The target is the enamine deaminase RidA from Pseudomonadota.

Target sequence: MHKTLQPEGWLAPRGYANGIEARGRQIYVGGQIGWNGQCKFESDDLVQQIFQALRNIHDVLAVAGAGPEHMVRMTWYLKDKKEYNARLKEIGAAYREVMGKNFPAMTAVQVADLVEDEAKVEIEVTAVIPD

Starting minibinder sequence: DSDNLDNDAKLDNDAGLNYSAENAVLIAELKQIRRQIAASKRQTRKVLAAVPESDEKMQDELYDRLSALHKSRFQVKAAIQRLKQ

Backbone model:
């Protein structure tokens, strides 16, 4: 239902979309950090926190009757881009397990800090359930 | 292990929750299913680690299995929550 936007002649993106056009019911998932539903961090490992944040997003989407296929936008806020880049294979595996082959329009940036001291990543999502 | 559910089960005796004895039996059965899903995910990850990266078809199939198990985990979790109401 949503449309992937790819300019003619551009290299195919790997693991993301350059743009998504969508129409329907909009769902805004607040930024999710790597803590569980009781706001407890169960790991200080970056990949484990990413895995938890992705699971949190999946669970919030499901409350609205949405799944990963409805995601149109995903933004990653990272404390340490060097560790992120060094562990892309593990991160990709975590992503595939939770989100499947659903790759929305994405941004990933390093930030100066996150509000929670233990947080290594924060991920926010916008989704659209088609009309 | 990303699923630290054993610690929650040992420490979480559902304090403050009040549900029927029949629901308690169903919740225990669903928690067993949740443990089976976690074990299946761990085994699938182990198999995935042994699959050559060049075997893209097998890689794809195992990731699809993991994604399906993750959806099932959510459904079991939701069912448990409904029974605790």

All structures and effects on binding described here are computed predictions, not measurements.

The first mutant is Arg45→Asn + Asp60→Glu. In the starting design, which is the initial incumbent, Arg45 on helix 1 forms a salt bridge with target Glu97, and Asp60 on helix 2 pairs with target Arg96 and Lys101. The variant shows far poorer predicted binding and is dropped. It cannot be placed reliably on the target. Disrupted charge pairing is a plausible cause, but neither substitution can be blamed alone.

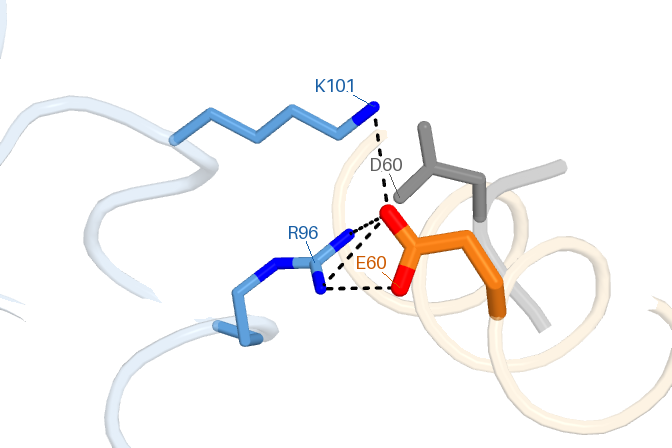
Binder Asp60→Glu is shown with target Arg96 and Lys101, the old side chain in gray, the new one in orange and target residues in blue. Each close-up shows one of several predicted models, with close polar atoms joined by dashes; the text goes by what most predictions agree on, which may be fewer bonds.

Ser67→Ala alters a serine on helix 2 that grazes target Arg96, Glu97, Val98 and Gly100. Predicted affinity hardly departs from that of the incumbent, which stays. Alanine makes much the same light contact, so the hydroxyl seems to contribute little in this setting.

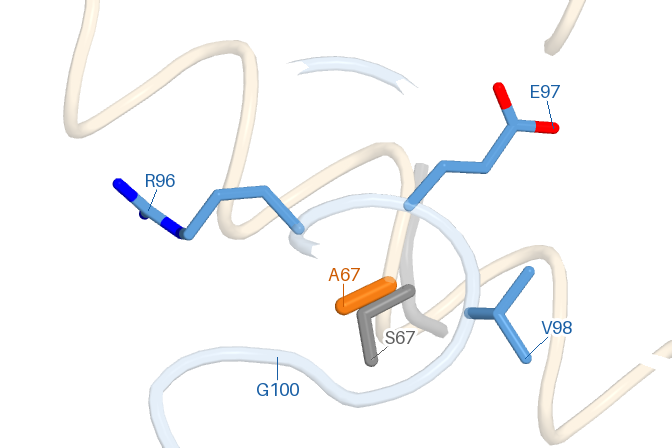
Binder Ser67→Ala is shown beside target Arg96, Glu97, Val98 and Gly100.

Asp3→Ser + Lys71→Arg alters a loop residue that brushes target Arg55 and a helix 2 residue that brushes target His58. There is reason to expect neither stronger nor weaker binding, and the pair is not kept. Ser3 has no stable partner, while Arg71 forms a salt bridge with target Glu69. Either that bridge is worth little or the two substitutions offset each other.

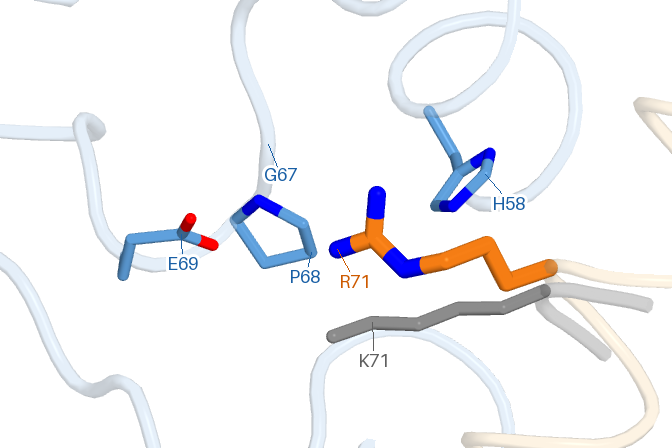
Binder Lys71→Arg is shown with target His58, Gly67, Pro68 and Glu69.

Arg45→Asn + Ser67→Val replaces the arginine paired with target Glu97 and the serine lying lightly against the stretch around it. This mutant is predicted to bind less strongly and is set aside. Its position on the target is uncertain. The lost charge is a suspect, since both mutants carrying Asn45 fare badly, but a branched valine could also crowd the target backbone.

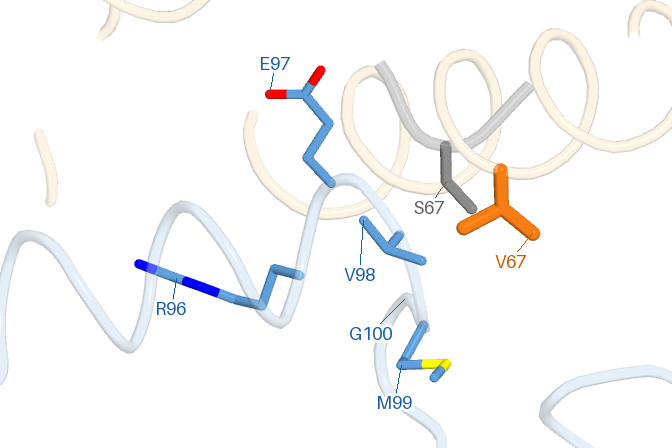
Binder Ser67→Val is shown against target Arg96, Glu97, Val98, Met99 and Gly100.

Lys57→Glu reverses a charge on helix 2, at a residue with no lasting contact with the target. Were the binder to take it on, the expected result would be essentially no change in binding, so the incumbent stays. Glutamate finds no partner either, which probably explains the tolerance. A salt bridge appears elsewhere, between binder Lys10 and target Glu42, without evident benefit.

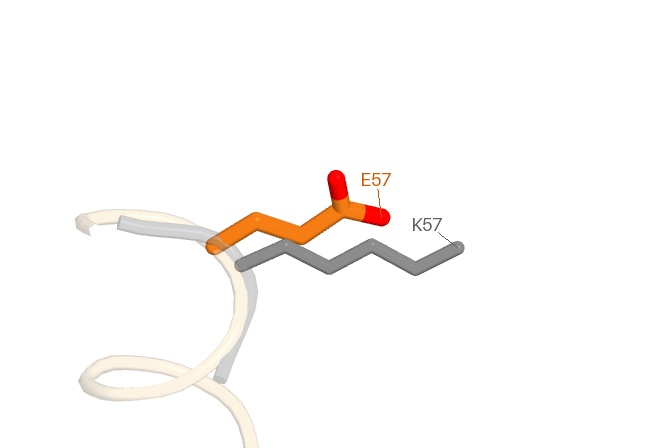
Binder Lys57→Glu is shown, with no target residue near enough to draw.

Asp64→Trp + Lys77→His changes two charged residues on helix 2: Asp64 pairs with target Arg96 and Lys101, and Lys77 with target Asp59. The mutant shows poorer modelled binding and is discarded. No dependable bound arrangement emerges. Bulky tryptophan and mostly neutral histidine are presumably poor stand-ins for salt bridges, though their effects cannot be separated.

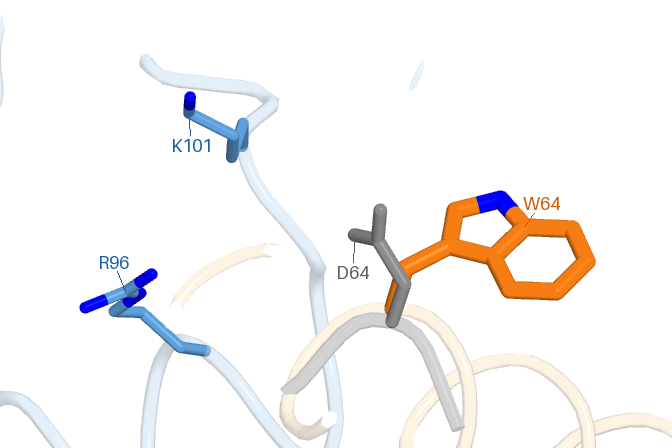
Binder Asp64→Trp is shown with target Arg96 and Lys101.

Leu66→His replaces a helix 2 leucine that rests against target Glu97. Predicted affinity falls far below the incumbent's, and leucine stays. The mutant settles into no clear position, so its contacts are unknown. A likely reading is that this spot needs an aliphatic side chain and accommodates a polar ring poorly.

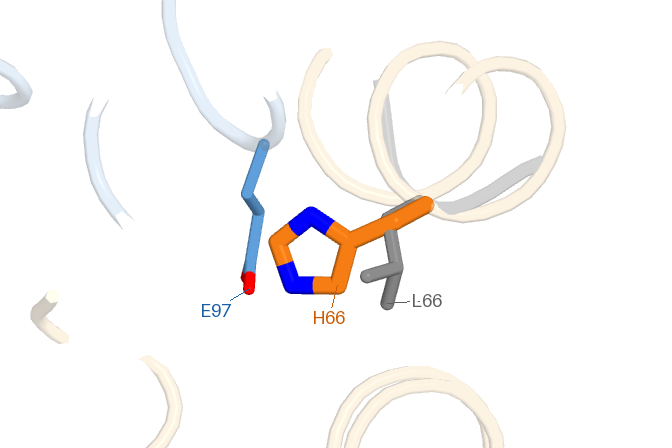
Binder Leu66→His is laid onto the incumbent's pose beside target Glu97.

Lys41→Leu changes a helix 1 lysine that lies against target Glu97 and forms a salt bridge with it. There is reason to expect much stronger binding, and this mutant becomes the incumbent. Leu41 only grazes Glu97, but contacts shift elsewhere. Binder Leu5, Leu11 and Tyr63 gain packing against target Gln48, Asn36 and Glu97, respectively. Binder Asp64 loses its bridge to target Lys101, and binder His70 its packing against target His58 and Val98. Removing the lysine may let the binder seat itself better, since the leucine's own contact does not explain so large a gain.

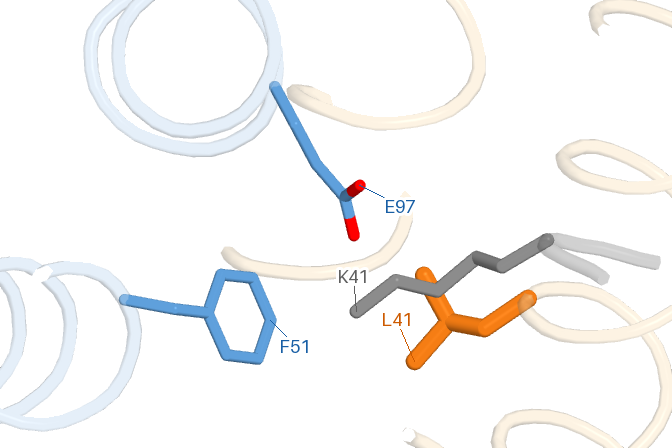
Binder Lys41→Leu is shown with target Phe51 and Glu97.

Leu41→His + His70→Phe changes that leucine, in light contact with target Glu97, and a helix 2 histidine that sits against target Phe51, Arg55 and Glu97 and hydrogen-bonds to Glu97. The mutant is predicted to bind less strongly and is not kept. His41 still grazes Glu97, while Phe70 lies against target Arg55, His58 and Val98 with no hydrogen bond. Binder Asp8 gains a salt bridge to Arg55, but binder Leu5 loses its hold on target Gln48, Phe51 and Arg55. The missing hydrogen bond and the loosened loop could both matter, and neither substitution is isolated.

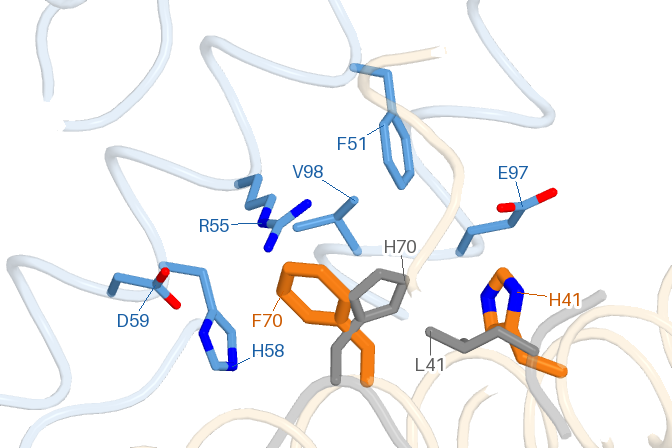
Binder Leu41→His + His70→Phe is shown with target Phe51, Arg55, His58, Asp59, Glu97 and Val98.

Ser2→Leu + Ser67→Ala replaces two serines. In the incumbent, Ser2 in the N-terminal loop brushes target Gln48, and Ser67 hydrogen-bonds to the backbone of target Arg96 and Glu97. With both substitutions, the expected result is improved binding, and both are carried forward. Leu2 settles against target Gln48 and Phe51, and binder Asp1 gains a backbone hydrogen bond to Gln48. Ala67 only skims Glu97, and binder Tyr63 loses its packing against target Ala93. Ser67→Ala alone was neutral, which points to the nonpolar contact at position 2, although that comparison was made on an earlier incumbent.

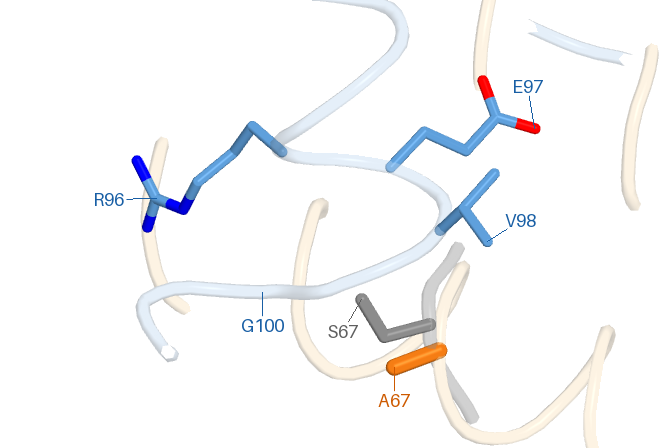
Binder Ser67→Ala is shown with target Arg96, Glu97, Val98 and Gly100.

Leu2→Tyr + Phe74→Ser changes the leucine on target Gln48 and Phe51 and a helix 2 phenylalanine covering target Asp59, Ala62 and Val63. The mutant shows better predicted binding and becomes the incumbent. Tyr2 keeps the leucine's partners, while Ser74 lies against target His58 and hydrogen-bonds to it and to Asp59. Along helix 2, Tyr63 regains target Ala93, Asp64 pairs with target Arg96, and Ala67 makes a backbone hydrogen bond with target Glu97. Binder Leu5 comes away from Gln48. A small polar residue may suit His58 and Asp59 better than a large ring, but the credit cannot be divided between the substitutions.

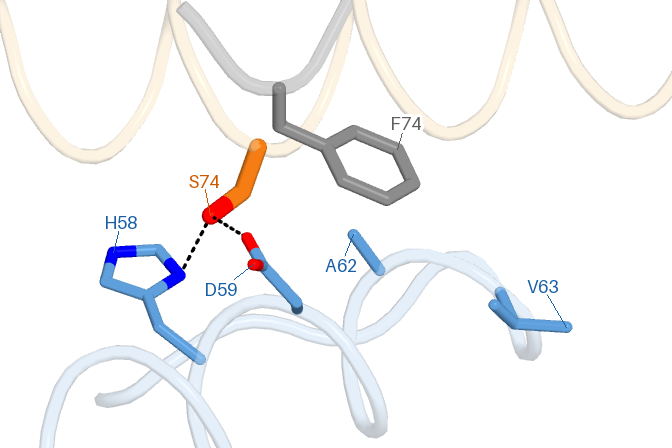
Binder Phe74→Ser is shown with target His58, Asp59, Ala62 and Val63.

Gln81→Tyr changes a residue late in helix 2 that just reaches target Val63. Computed affinity stays level with the incumbent's, and glutamine is retained. Tyr81 rests against Val63, and binder Tyr2 adds a contact with target Glu97. Extra packing at this edge of the interface apparently counts for little.

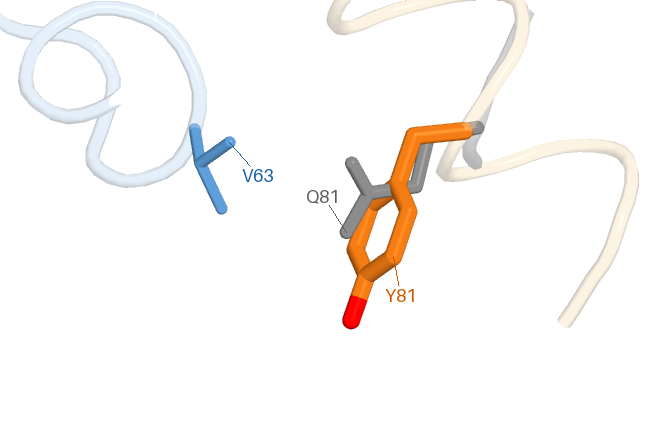
Binder Gln81→Tyr is shown beside target Val63.

Tyr63→Phe takes the hydroxyl off a helix 2 ring that lies across target Ala93, Arg96 and Glu97. There is reason to expect about the same binding, so tyrosine stays. Phenylalanine meets the same residues, suggesting that the ring does the work.

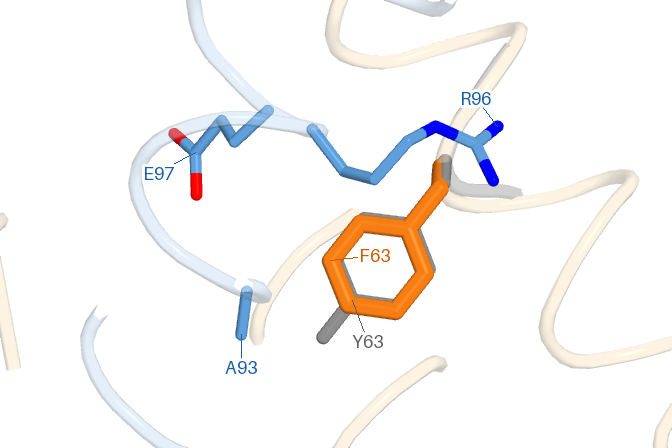
Binder Tyr63→Phe is shown with target Ala93, Arg96 and Glu97.

Tyr2→Phe makes the same exchange in the N-terminal loop, where tyrosine sits against target Gln48 and Phe51. The mutant is predicted to bind about as strongly and is not adopted. Phe2 keeps those partners and adds target Val47 and Ala94. Either ring seems to cover this largely nonpolar patch well enough.

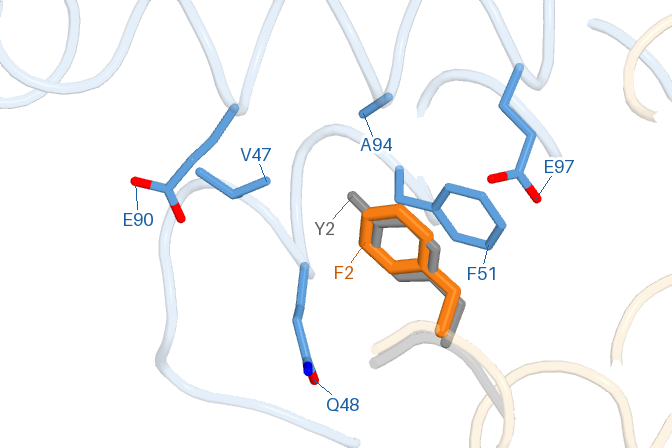
Binder Tyr2→Phe is shown with target Val47, Gln48, Phe51, Glu90, Ala94 and Glu97.

Lys71→Arg, now on its own, replaces a lysine that in this incumbent leans on target His58 and pairs with target Glu69. Were the binder to take it on, no real change in binding would be expected, and lysine stays. Arginine keeps the His58 contact but not the salt bridge. That bridge has now been both gained and lost without effect, so it is probably dispensable.

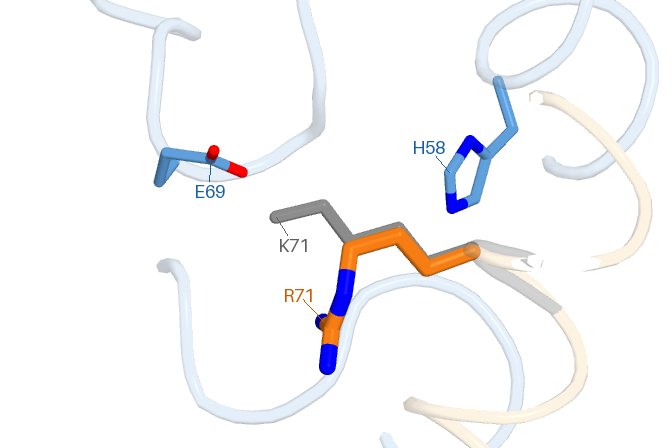
Binder Lys71→Arg is shown with target His58 and Glu69.

His70→Tyr + Gln81→Ile changes the histidine that nestles among target Phe51, Arg55, Glu97 and Val98 and hydrogen-bonds to Glu97, along with the glutamine near target Val63. The mutant shows far poorer predicted binding and is dropped. Tyr70 keeps the same partners and the hydrogen bond, and Ile81 still only grazes Val63, so their own contacts do not explain the fall. Elsewhere, binder Tyr2 loses its packing against Phe51, and binder Arg73 its packing against Arg55. The larger ring at position 70 may displace these neighbours, though a cost from Ile81 cannot be excluded.

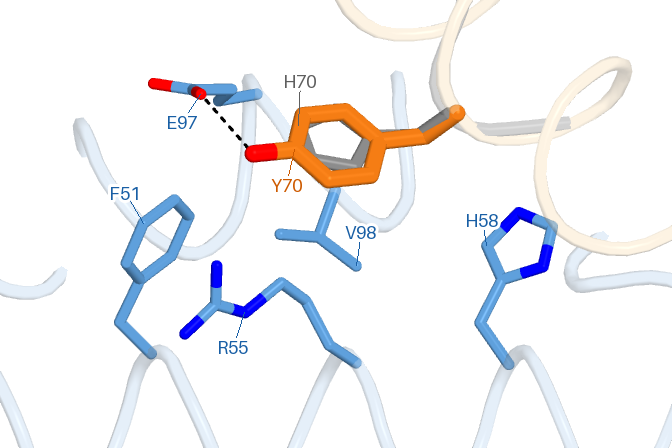
Binder His70→Tyr is shown with target Phe51, Arg55, His58, Glu97 and Val98.

The best design overall carries Ser2→Tyr + Lys41→Leu + Ser67→Ala + Phe74→Ser. Its predicted binding is far better than that of the start, and its interface is modelled with confidence.

Final sequence: DYDNLDNDAKLDNDAGLNYSAENAVLIAELKQIRRQIAASLRQTRKVLAAVPESDEKMQDELYDRLAALHKSRSQVKAAIQRLKQ

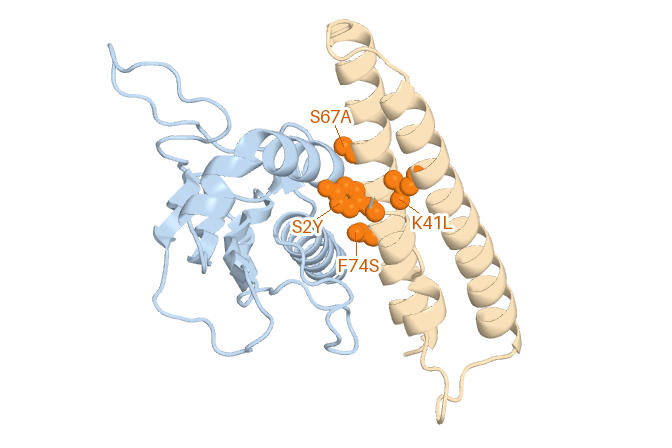
The final complex is shown with the target in pale blue, the binder in pale orange and the side chains that differ from the start as orange spheres.

Against this target, the predictions favor a binder whose helix 2 closes around target Glu97, with an aromatic ring at position 63, leucine at 66, a small residue at 67 and histidine at 70. On helix 1, they strongly favor leucine over lysine at 41, even at the cost of a salt bridge. They also favor a leucine or aromatic side chain at position 2, over target Gln48 and Phe51, and serine at 74, beside target His58 and Asp59, although those gains come from paired substitutions. Complementary charges surround this core: binder Arg45 meets target Glu97, binder Asp60 and Asp64 meet the basic patch of target Arg96 and Lys101, and binder Lys77 meets target Asp59.

The predictions disfavor histidine at 66, the paired substitutions that disturb those charges, and the pairs that put phenylalanine or tyrosine at 70. Reversing the charge at 57, exchanging lysine for arginine at 71 or adding a ring at 81 is expected to make little difference.